# Nanobody on a bacterial cupin domain: what each interface position does

The surface covered by this binder is a greasy patch on a β-strand face, bordered by loops that carry prolines, a threonine and several charged residues. It belongs to a cupin domain-containing protein from bacteria, and the binder is a nanobody (VHH). Every structure and every effect on binding described here was computed by a prediction model, not measured in a lab, so whether any of these designs really binds is unknown.

Target sequence: MHYVRIFNDEAGESHFEDVHLAEVVSPPEQGVAELTLSDPVAVDRAIFVSLPGDAQAPDWHTAPRRQFVVVLDGGVRIEVSDGEVRDLPPGSVVLVEDTIGRGHVTEYVAGPRRVMLIPLEADQ

Starting nanobody: QVQLQESGGGLVQAGGSLRLSCAASERLWDLLAMGWFRQGPGKEREFAAAILLLFNITYYADSVKGRFTISRDNDKNTVYLQMNSLKPDDTAVYYCAASKSYNPRSPRDEEEYDYWGQGTQVTVSS

Here is the predicted structure of the unmutated complex.
């Protein structure tokens, strides 16, 4: 299991990283098959967002906070400030943490998009 | 009911800078958008800047682009408008606005904002 991470280095430049989740095998219980699980991640809430097909693609921006973005349908193409580009089809999970610097820029694939935003548990 | 309080207005010489603040009575995370509108003497109120808070996406009127910057402080539930290279034509009452149901296709349309502050005067002298 893995997700894409967007983060800042010490100079404030944004980069992609592939994060591989530690996996724990859960023994089977009555009526439940053997499972492979991640460690839990503390989150604040889930927010479902539907973007119309004619919404303007944004310019360069930073993440507003540390949050997961789950692409439910549609698709996006993201460039980070180091110049790397990735396509993120439906089913992609991205942790955006580039809260400073130039951030990232998103190109929308045609048609309406749905995403789920899952901010991490808020800092004090 | 979202309450908005503007501050930071005043008198400034042309070429100067000023930062407006808008404190919201709710967390910024419970809002979809905040914006700044302005009304100059004898003019209709016009769009200046906006931010989509869940994405950090910003919009600017052509007349202020490159000179004004909208930003936020989540801990203070406050949005700022940094105004640089001010011109006499920037003289206006500046209003903060917020929406819980904002349509991202129309960030410039004041009808999309449900909550408004009382305004703060900015005067730019030559």
């Amino acid at each position: 299991m893995h997700y894409v991470r967007i983060f800042n280095d010490e100079a404030g430049e944004s980069h992609f990283e592939d994060v591989h989740l530690a996996e724990v095998v859960s023994p089977p219980e009555q009526g439940v098959a053997e499972l492979t699980l991640s460690d839990p991640v503390a989150v604040d809430r889930a927010i479902f967002v539907s973007l119309p097909g004619d919404a303007q693609a944004p310019d360069w921006h930073t993440a507003p906070r540390r949050q997961f973005v789950v692409v439910l349908d549609g698709g996006v193409r993201i460039e980070v400030s180091d110049g790397e580009v990735r396509d993120l089809p439906p089913g992609s999970v991205v942790l955006v943490e580039d809260t400073i610097g130039r951030g990232h820029v998103t190109e929308y694939v045609a048609g309406p998009r749905r995403v789920m935003l899952i901010p991490l548990e808020a800092d004090q | 009911q979202v309450q908005l309080q503007e501050s930071g207005g005043g008198l400034v010489q042309a070429g100067g800078s000023l930062r407006l603040s808008c404190a919201a009575s709710e967390r910024l995370w419970d809002l979809l958008a905040m914006g700044w509108f302005r009304q100059g003497p004898g003019k209709e109120r016009e769009f200046a800047a906006a931010i989509l808070l869940l994405f950090n996406i910003t919009y600017y009127a052509d007349s202020v682009k490159g000179r004004f910057t909208i930003s936020r402080d989540n801990d203070k539930n406050t949005v700022y408008l940094q105004m640089n290279s001010l011109k006499p034509d920037d003289t206006a009452v500046y209003y903060c606005a917020a929406s819980k149901s904002y349509n991202p296709r129309s960030p410039r349309d004041e009808e999309e904002y449900d909550y408004w502050g009382q305004g703060t005067q900015v005067t730019v002298s030559s």

Numbering is sequential along each chain, not an antibody scheme. On the target, I47, V49, L51, V115 and L117 form the greasy strand face, with Q67 among them. Around it sit D44 and R45, the stretch from P52 to P58, and the loop from H61 to R65.

In the starting model, the binder's CDR2 did most of the covering. L54 and F55 lay on the strands, N56 hydrogen-bonded to T62, and I57 sat against P58 and H61. From CDR1, W29 rested on P64 and R65 while D30 formed a salt bridge with R45. Each mutant below was built on the incumbent, meaning the best design up to that point.

## The R45 corner and the strand face

The first mutant was D30E/L54I. It ranked about level with the starting design, which stayed the incumbent. The binder's E30 kept the salt bridge with the target's R45, as expected when one acid replaces another. L54 had covered I47 and L117 and hydrogen-bonded to Q67 through its backbone; I54 kept that bond and L117 but lost I47.

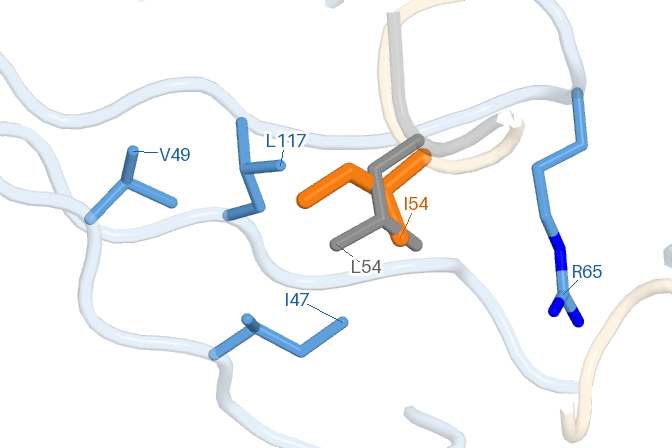
Close-up of L54I with target residues I47, V49, R65 and L117; the old side chain is gray, the new one orange and the target blue. Here and below, any dashes link polar atoms that lie close in one sampled model; some don't hold up in repeat predictions, and the text doesn't count them.

Next came R27K/L54V/I57V, again on the starting design. Predicted binding was essentially unchanged, and nothing was carried forward. R27 had sat near R45, a like-charge pairing, and K27 made no lasting contact. V54 behaved as I54 had, keeping Q67 and L117 without I47, while V57 still reached P58 and H61. These swaps kept the charge or the greasy character of each side chain, which probably explains the small effect.

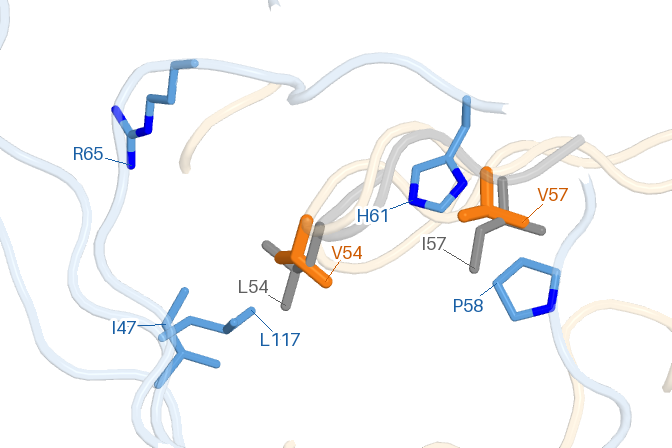
Close-up of L54V and I57V with target residues I47, P58, H61, R65 and L117.

The third mutant, L54P/N56Y/R105D, was predicted to destabilize the complex severely, so the starting design remained. The model no longer placed the binder with confidence, and no new contacts can be read. At stake were L54's strand contacts and backbone bond, N56's hydrogen bonds to T62 (both its side chain and its backbone) and its packing on P64, and a glancing touch of R105 on P52. Proline has fewer backbone hydrogen-bonding options than leucine, which may have hurt at position 54, but the three mutations can't be separated.

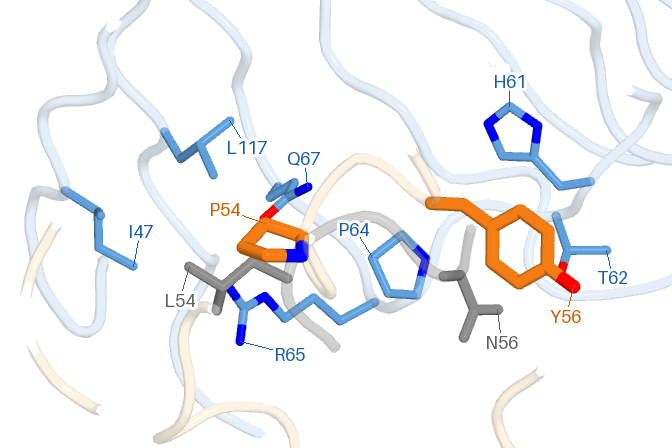
Close-up of L54P and N56Y with target residues I47, H61, T62, P64, R65, Q67 and L117.

## CDR1 charge and the CDR3 loop

D30Q/R105F ranked worse than the starting design, which was kept. Its pose was also uncertain. Glutamine is neutral, so it could not replace D30's salt bridge with R45, and that is a plausible part of the loss. R105 had only grazed P52, and the share owed to R105F is unknown.

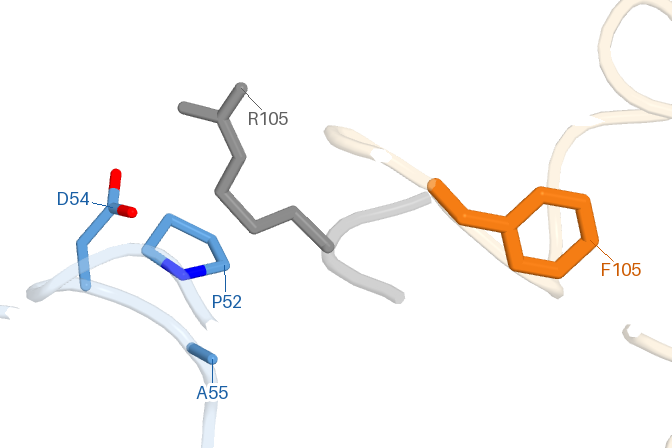
Close-up of R105F, with the mutant laid onto the earlier design's pose, and target residues P52, D54 and A55.

P104G was tested alone on the same starting design and was predicted to impair binding. The mutation was dropped. Neither P104 nor G104 made a steady contact with the target, so the interface itself doesn't explain the drop.

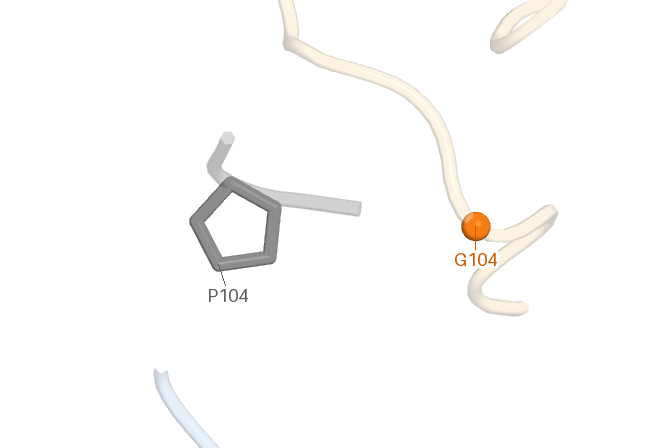
Close-up of P104G, with the old binder laid onto the new pose; no target residue is close enough to be drawn.

## CDR1 on P64 and R65

W29F, another single mutation, was predicted to stabilize the complex, and it became the new incumbent. F29 rested on P64 and R65 just as W29 had. With the contact list unchanged, the likeliest reading is that a smaller greasy side chain suits this spot better than the bulky indole.

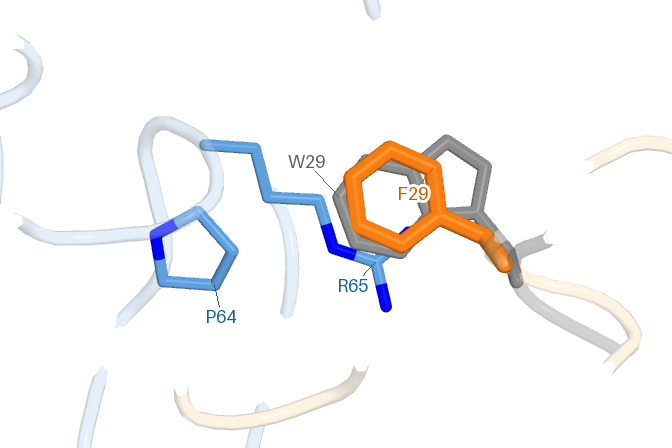
Close-up of W29F with target residues P64 and R65.

## CDR2 across the strands and T62

On the W29F incumbent, N56D/I57V ranked far worse and was rejected. Confidence in the pose collapsed. N56 had been bonding to T62 and leaning on P64, while I57 covered P58 and H61. Since I57V had been part of a neutral mutant earlier, suspicion falls on N56D, which trades a neutral amide for a negative charge. That is an inference, because N56D was not tried alone.

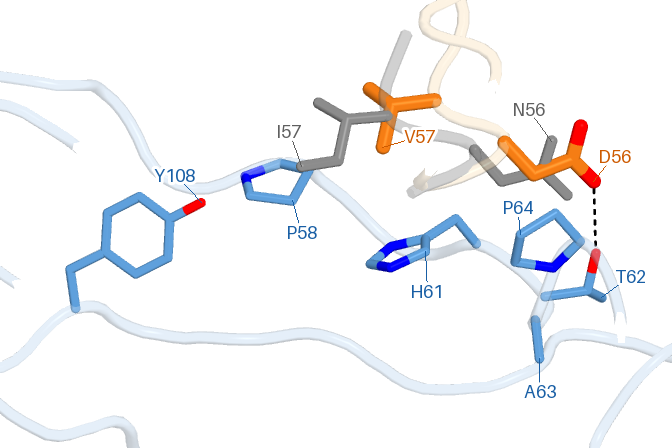
Close-up of N56D and I57V with target residues P58, H61, T62, A63, P64 and Y108.

F29W/F55I put the tryptophan back in CDR1 and changed the middle of CDR2. The complex was predicted to be strongly destabilized, and the incumbent stood. In that incumbent, F55 covered V49, V115 and L117, a wholly greasy patch. Isoleucine is greasy too but lacks the flat aromatic ring, which may matter here. The mutant gave no trustworthy pose to check this against, and F29W clouds the verdict.

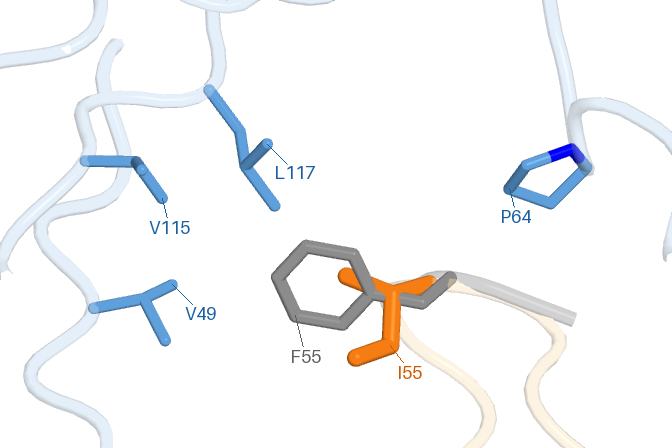
Close-up of F55I with target residues V49, P64, V115 and L117.

L53I/F55Y/I57V followed, and it also ranked far below the incumbent, which was unchanged. Once more the binder could not be placed reliably. L53 had merely brushed P64, so the larger stakes were F55 on the strands and I57 on P58 and H61. Tyrosine keeps the ring but adds a polar hydroxyl, a poor match for V49, V115 and L117 if that group ends up buried.

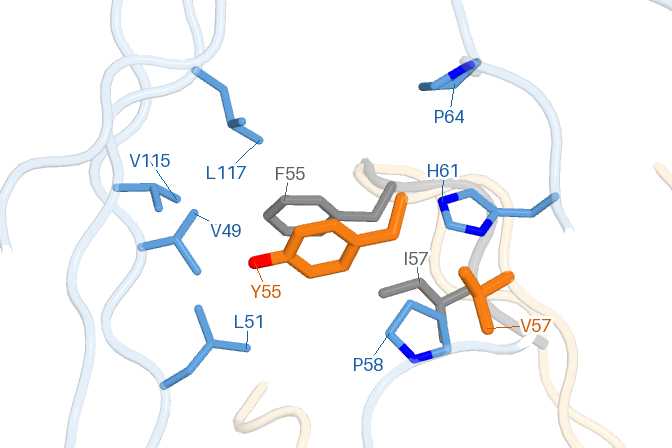
Close-up of F55Y and I57V with target residues V49, L51, P58, H61, P64, V115 and L117.

F55Y came back in F29G/F55Y/R105K. This mutant was predicted to impair binding badly, and none of it was kept. The interface was again unresolved. F29G removed the whole side chain that had rested on P64 and R65, so this result can't be pinned on F55Y. R105K kept the positive charge next to P52, which makes it a less obvious suspect.

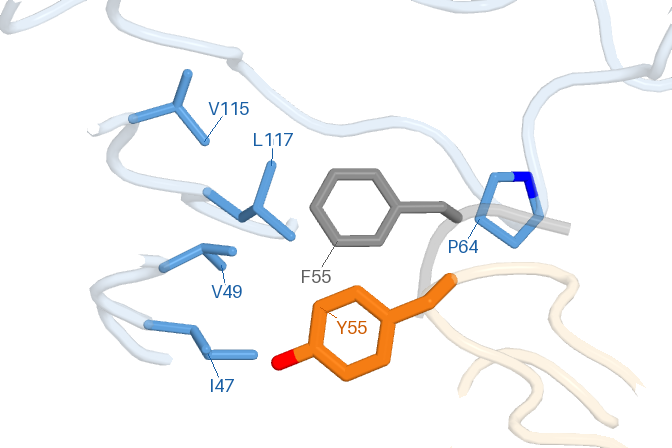
Close-up of F55Y with target residues I47, V49, P64, V115 and L117.

## CDR1 beside R65 and P119

R27K/F29I/L53T ranked worse than the incumbent, which stayed in place, though this time the pose could be read. I29 held R65 and picked up P119 but let go of P64, which the binder's framework residue R72 then covered. T53 gained a backbone hydrogen bond to R65, and K27 had no steady partner. On paper that is a fair exchange, so the contacts don't account for the lower rank.

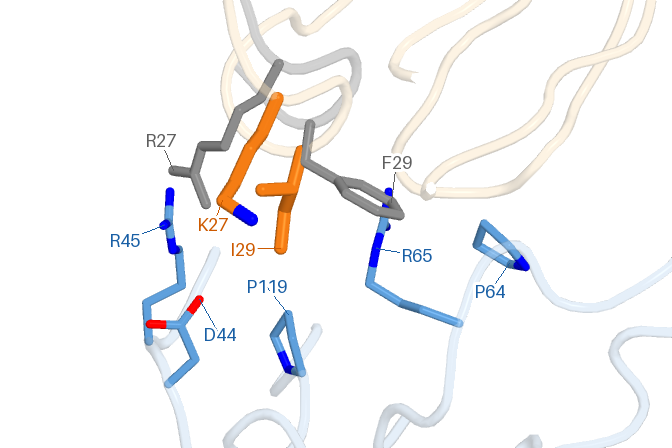
Close-up of F29I and R27K with target residues D44, R45, P64, R65 and P119.

P104G was then repeated alone on the W29F incumbent. Here it made almost no difference to predicted binding, and the incumbent was retained. As before, position 104 had no steady contact in either form. The cost seen on the starting design therefore depended on the background, for reasons the contacts don't reveal.

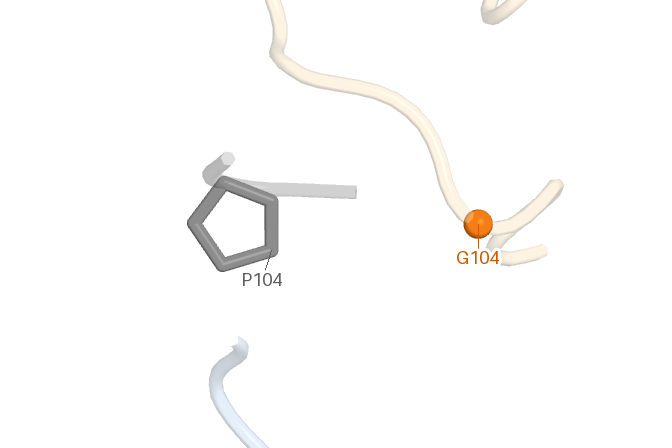
Close-up of P104G, with the old binder laid onto the new pose; no target residue is close enough to be drawn.

D30R/F55P/R105W was predicted to destabilize the complex severely, leaving the incumbent as it was. No dependable pose came out. D30 was only grazing R45 in this incumbent, but an arginine there would still set positive against positive. F55P also removed the aromatic ring from the strand patch. Either could have done the damage, and R105W can't be cleared.

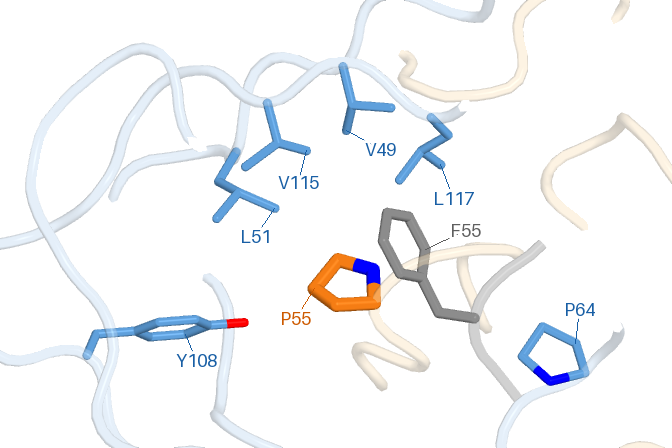
Close-up of F55P with target residues V49, L51, P64, Y108, V115 and L117.

## CDR2 and the loop from A55 to H61

I57W/T58I, made on the W29F incumbent, ranked far better, and both mutations were carried forward. I57 had touched only P58 and H61. W57 spread over A55, Q56, A57, P58, H61 and Y108, and a large aromatic side chain is well suited to covering so broad a surface. I58 just reached P58, where T58 had no steady contact, and neighboring Y59 now packed against P58 as well. W57 accounts for most of the new contact, but the two mutations were not tested apart.

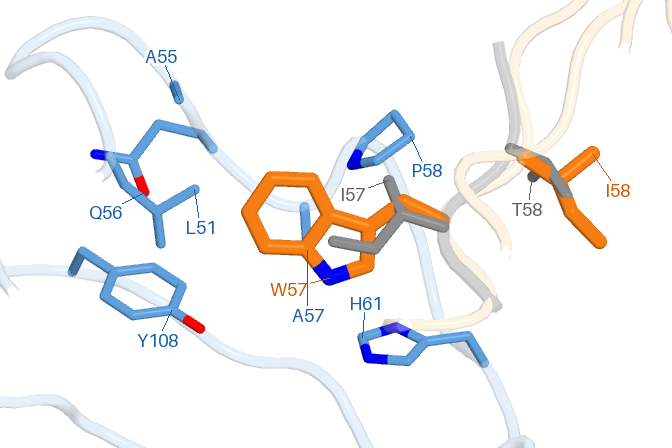
Close-up of I57W and T58I with target residues L51, A55, Q56, A57, P58, H61 and Y108.

## The CDR1 corner from D44 to P119

With W57 and I58 in place, F29L/S99T/Y102W came out roughly even with the incumbent, and it was not adopted. L29 left P64 and settled against D44, R45, R65 and P119, while R72 took over P64. Positions 99 and 102 had no steady contact before or after. The model seems to accept a leucine here as a greasy replacement for phenylalanine.

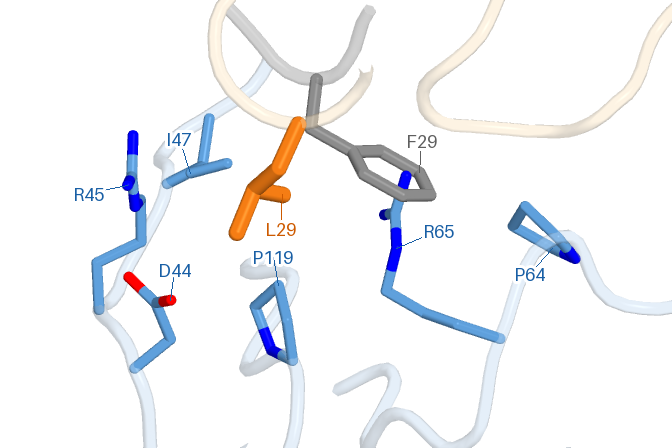
Close-up of F29L with target residues D44, R45, I47, P64, R65 and P119.

F29L/Y102W/P104G ranked worse, so the incumbent held. L29 again met R45, R65 and P119, this time without D44. W102 and G104 stayed clear of the target. Compared with the previous mutant, P104G had replaced S99T, but neither position touches the target, so the contacts offer no firm reason.

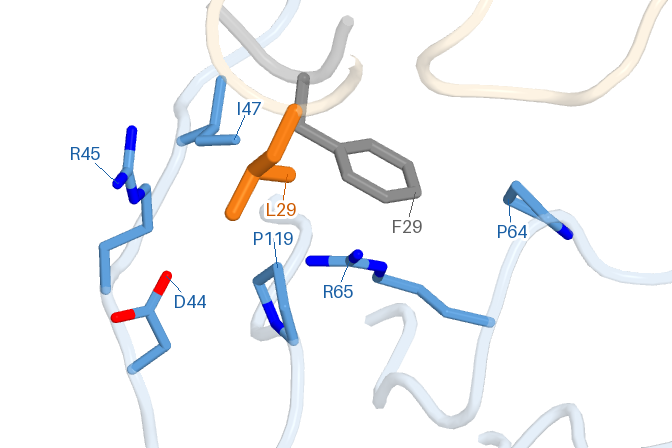
Close-up of F29L with target residues D44, R45, I47, P64, R65 and P119.

R27A/N56I was predicted to destabilize the complex by a wide margin and was discarded. The pose was lost. In this incumbent R27 formed a salt bridge with D44, despite the nearby positive charges of R45 and R65, and alanine cannot form one. Isoleucine, likewise, cannot make the side-chain hydrogen bonds that N56 made to T62. Both losses are plausible causes, and the mutant doesn't say which weighed more.

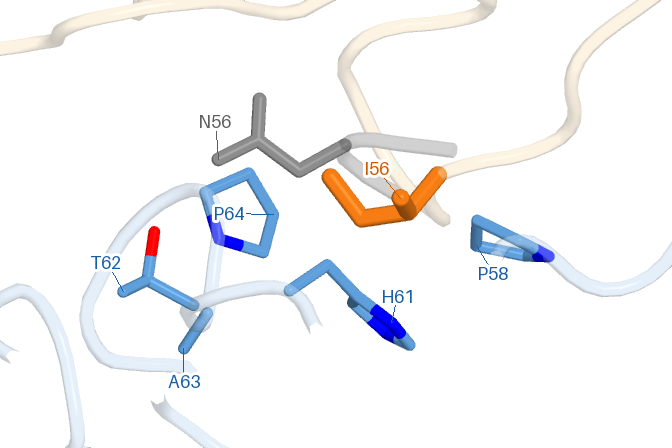
Close-up of N56I with target residues P58, H61, T62, A63 and P64.

F29L/L31I/L52D was predicted to improve binding over the W57/I58 incumbent, and all three mutations were kept. L29 lay on D44, R45, R65 and P119, N56 added A63, and R72 reached P64 while sitting close to the like-charged R65. In exchange, L54 lost I47 and W57 lost Y108. Positions 31 and 52 had no steady contact in either form. Since L29 had made the same contacts in a mutant that only broke even, the gain probably owes something to L31I or L52D, by a route the contacts don't show.

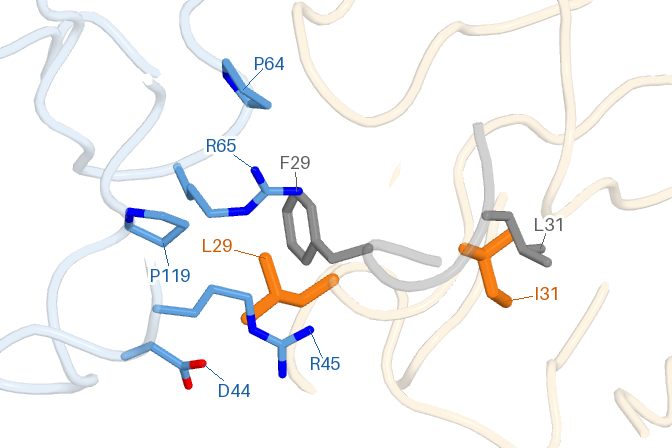
Close-up of F29L and L31I with target residues D44, R45, P64, R65 and P119.

## The finished interface

That last mutant was the best design overall. It differs from the starting nanobody by W29L, L31I, L52D, I57W and T58I, and it ranked far better, with a confidently modelled interface. R105 now packs on P52 and forms a salt bridge with D54.

Final nanobody: QVQLQESGGGLVQAGGSLRLSCAASERLLDILAMGWFRQGPGKEREFAAAIDLLFNWIYYADSVKGRFTISRDNDKNTVYLQMNSLKPDDTAVYYCAASKSYNPRSPRDEEEYDYWGQGTQVTVSS

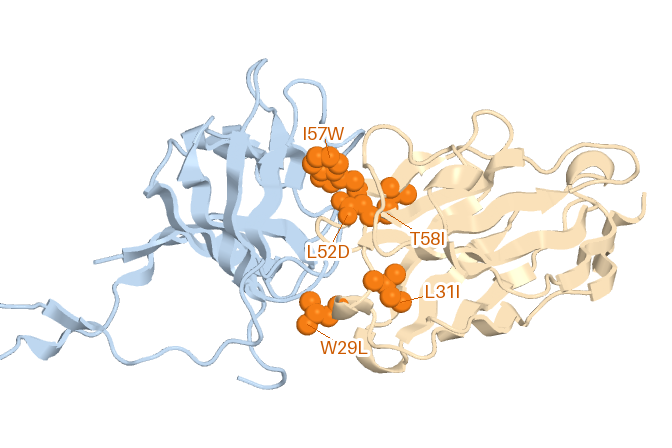
The whole final complex, with the target pale blue, the binder pale orange and the side chains that differ from the start shown as orange spheres.

## What this target wants from a binder

The predictions favor a CDR2 that does most of the work. Position 55 should stay phenylalanine over V49, L51, V115 and L117: isoleucine, tyrosine and proline all appeared in mutants that fell far behind, though never alone. Position 56 should stay asparagine to bond with T62, since tyrosine, aspartate and isoleucine shared the same fate, also in company. Position 54 needs a greasy side chain. Isoleucine and valine were tolerated there, while proline appeared only in a mutant that failed badly.

Position 57 is where size paid off. Valine was tolerated in one mutant, but tryptophan, alongside T58I, came with the largest predicted gain by covering the loop from A55 to H61.

In CDR1, position 30 favors an acid facing R45; glutamine and arginine both appeared in mutants that lost ground. Position 29 favors a greasy side chain of moderate size. Phenylalanine beat tryptophan in a clean test, and leucine did well in the right company. A positive charge at position 27 can pair with D44, though the evidence against removing it comes from a double mutant.

CDR3 is less settled. Arginine at 105 ended up paired with D54, and every replacement sat in a losing mutant, but none was tested alone. P104G never helped and sometimes hurt, so proline is the safer choice. The main things to avoid are polar or misplaced charged groups against the strand patch and T62, and positive charge at position 30 facing R45.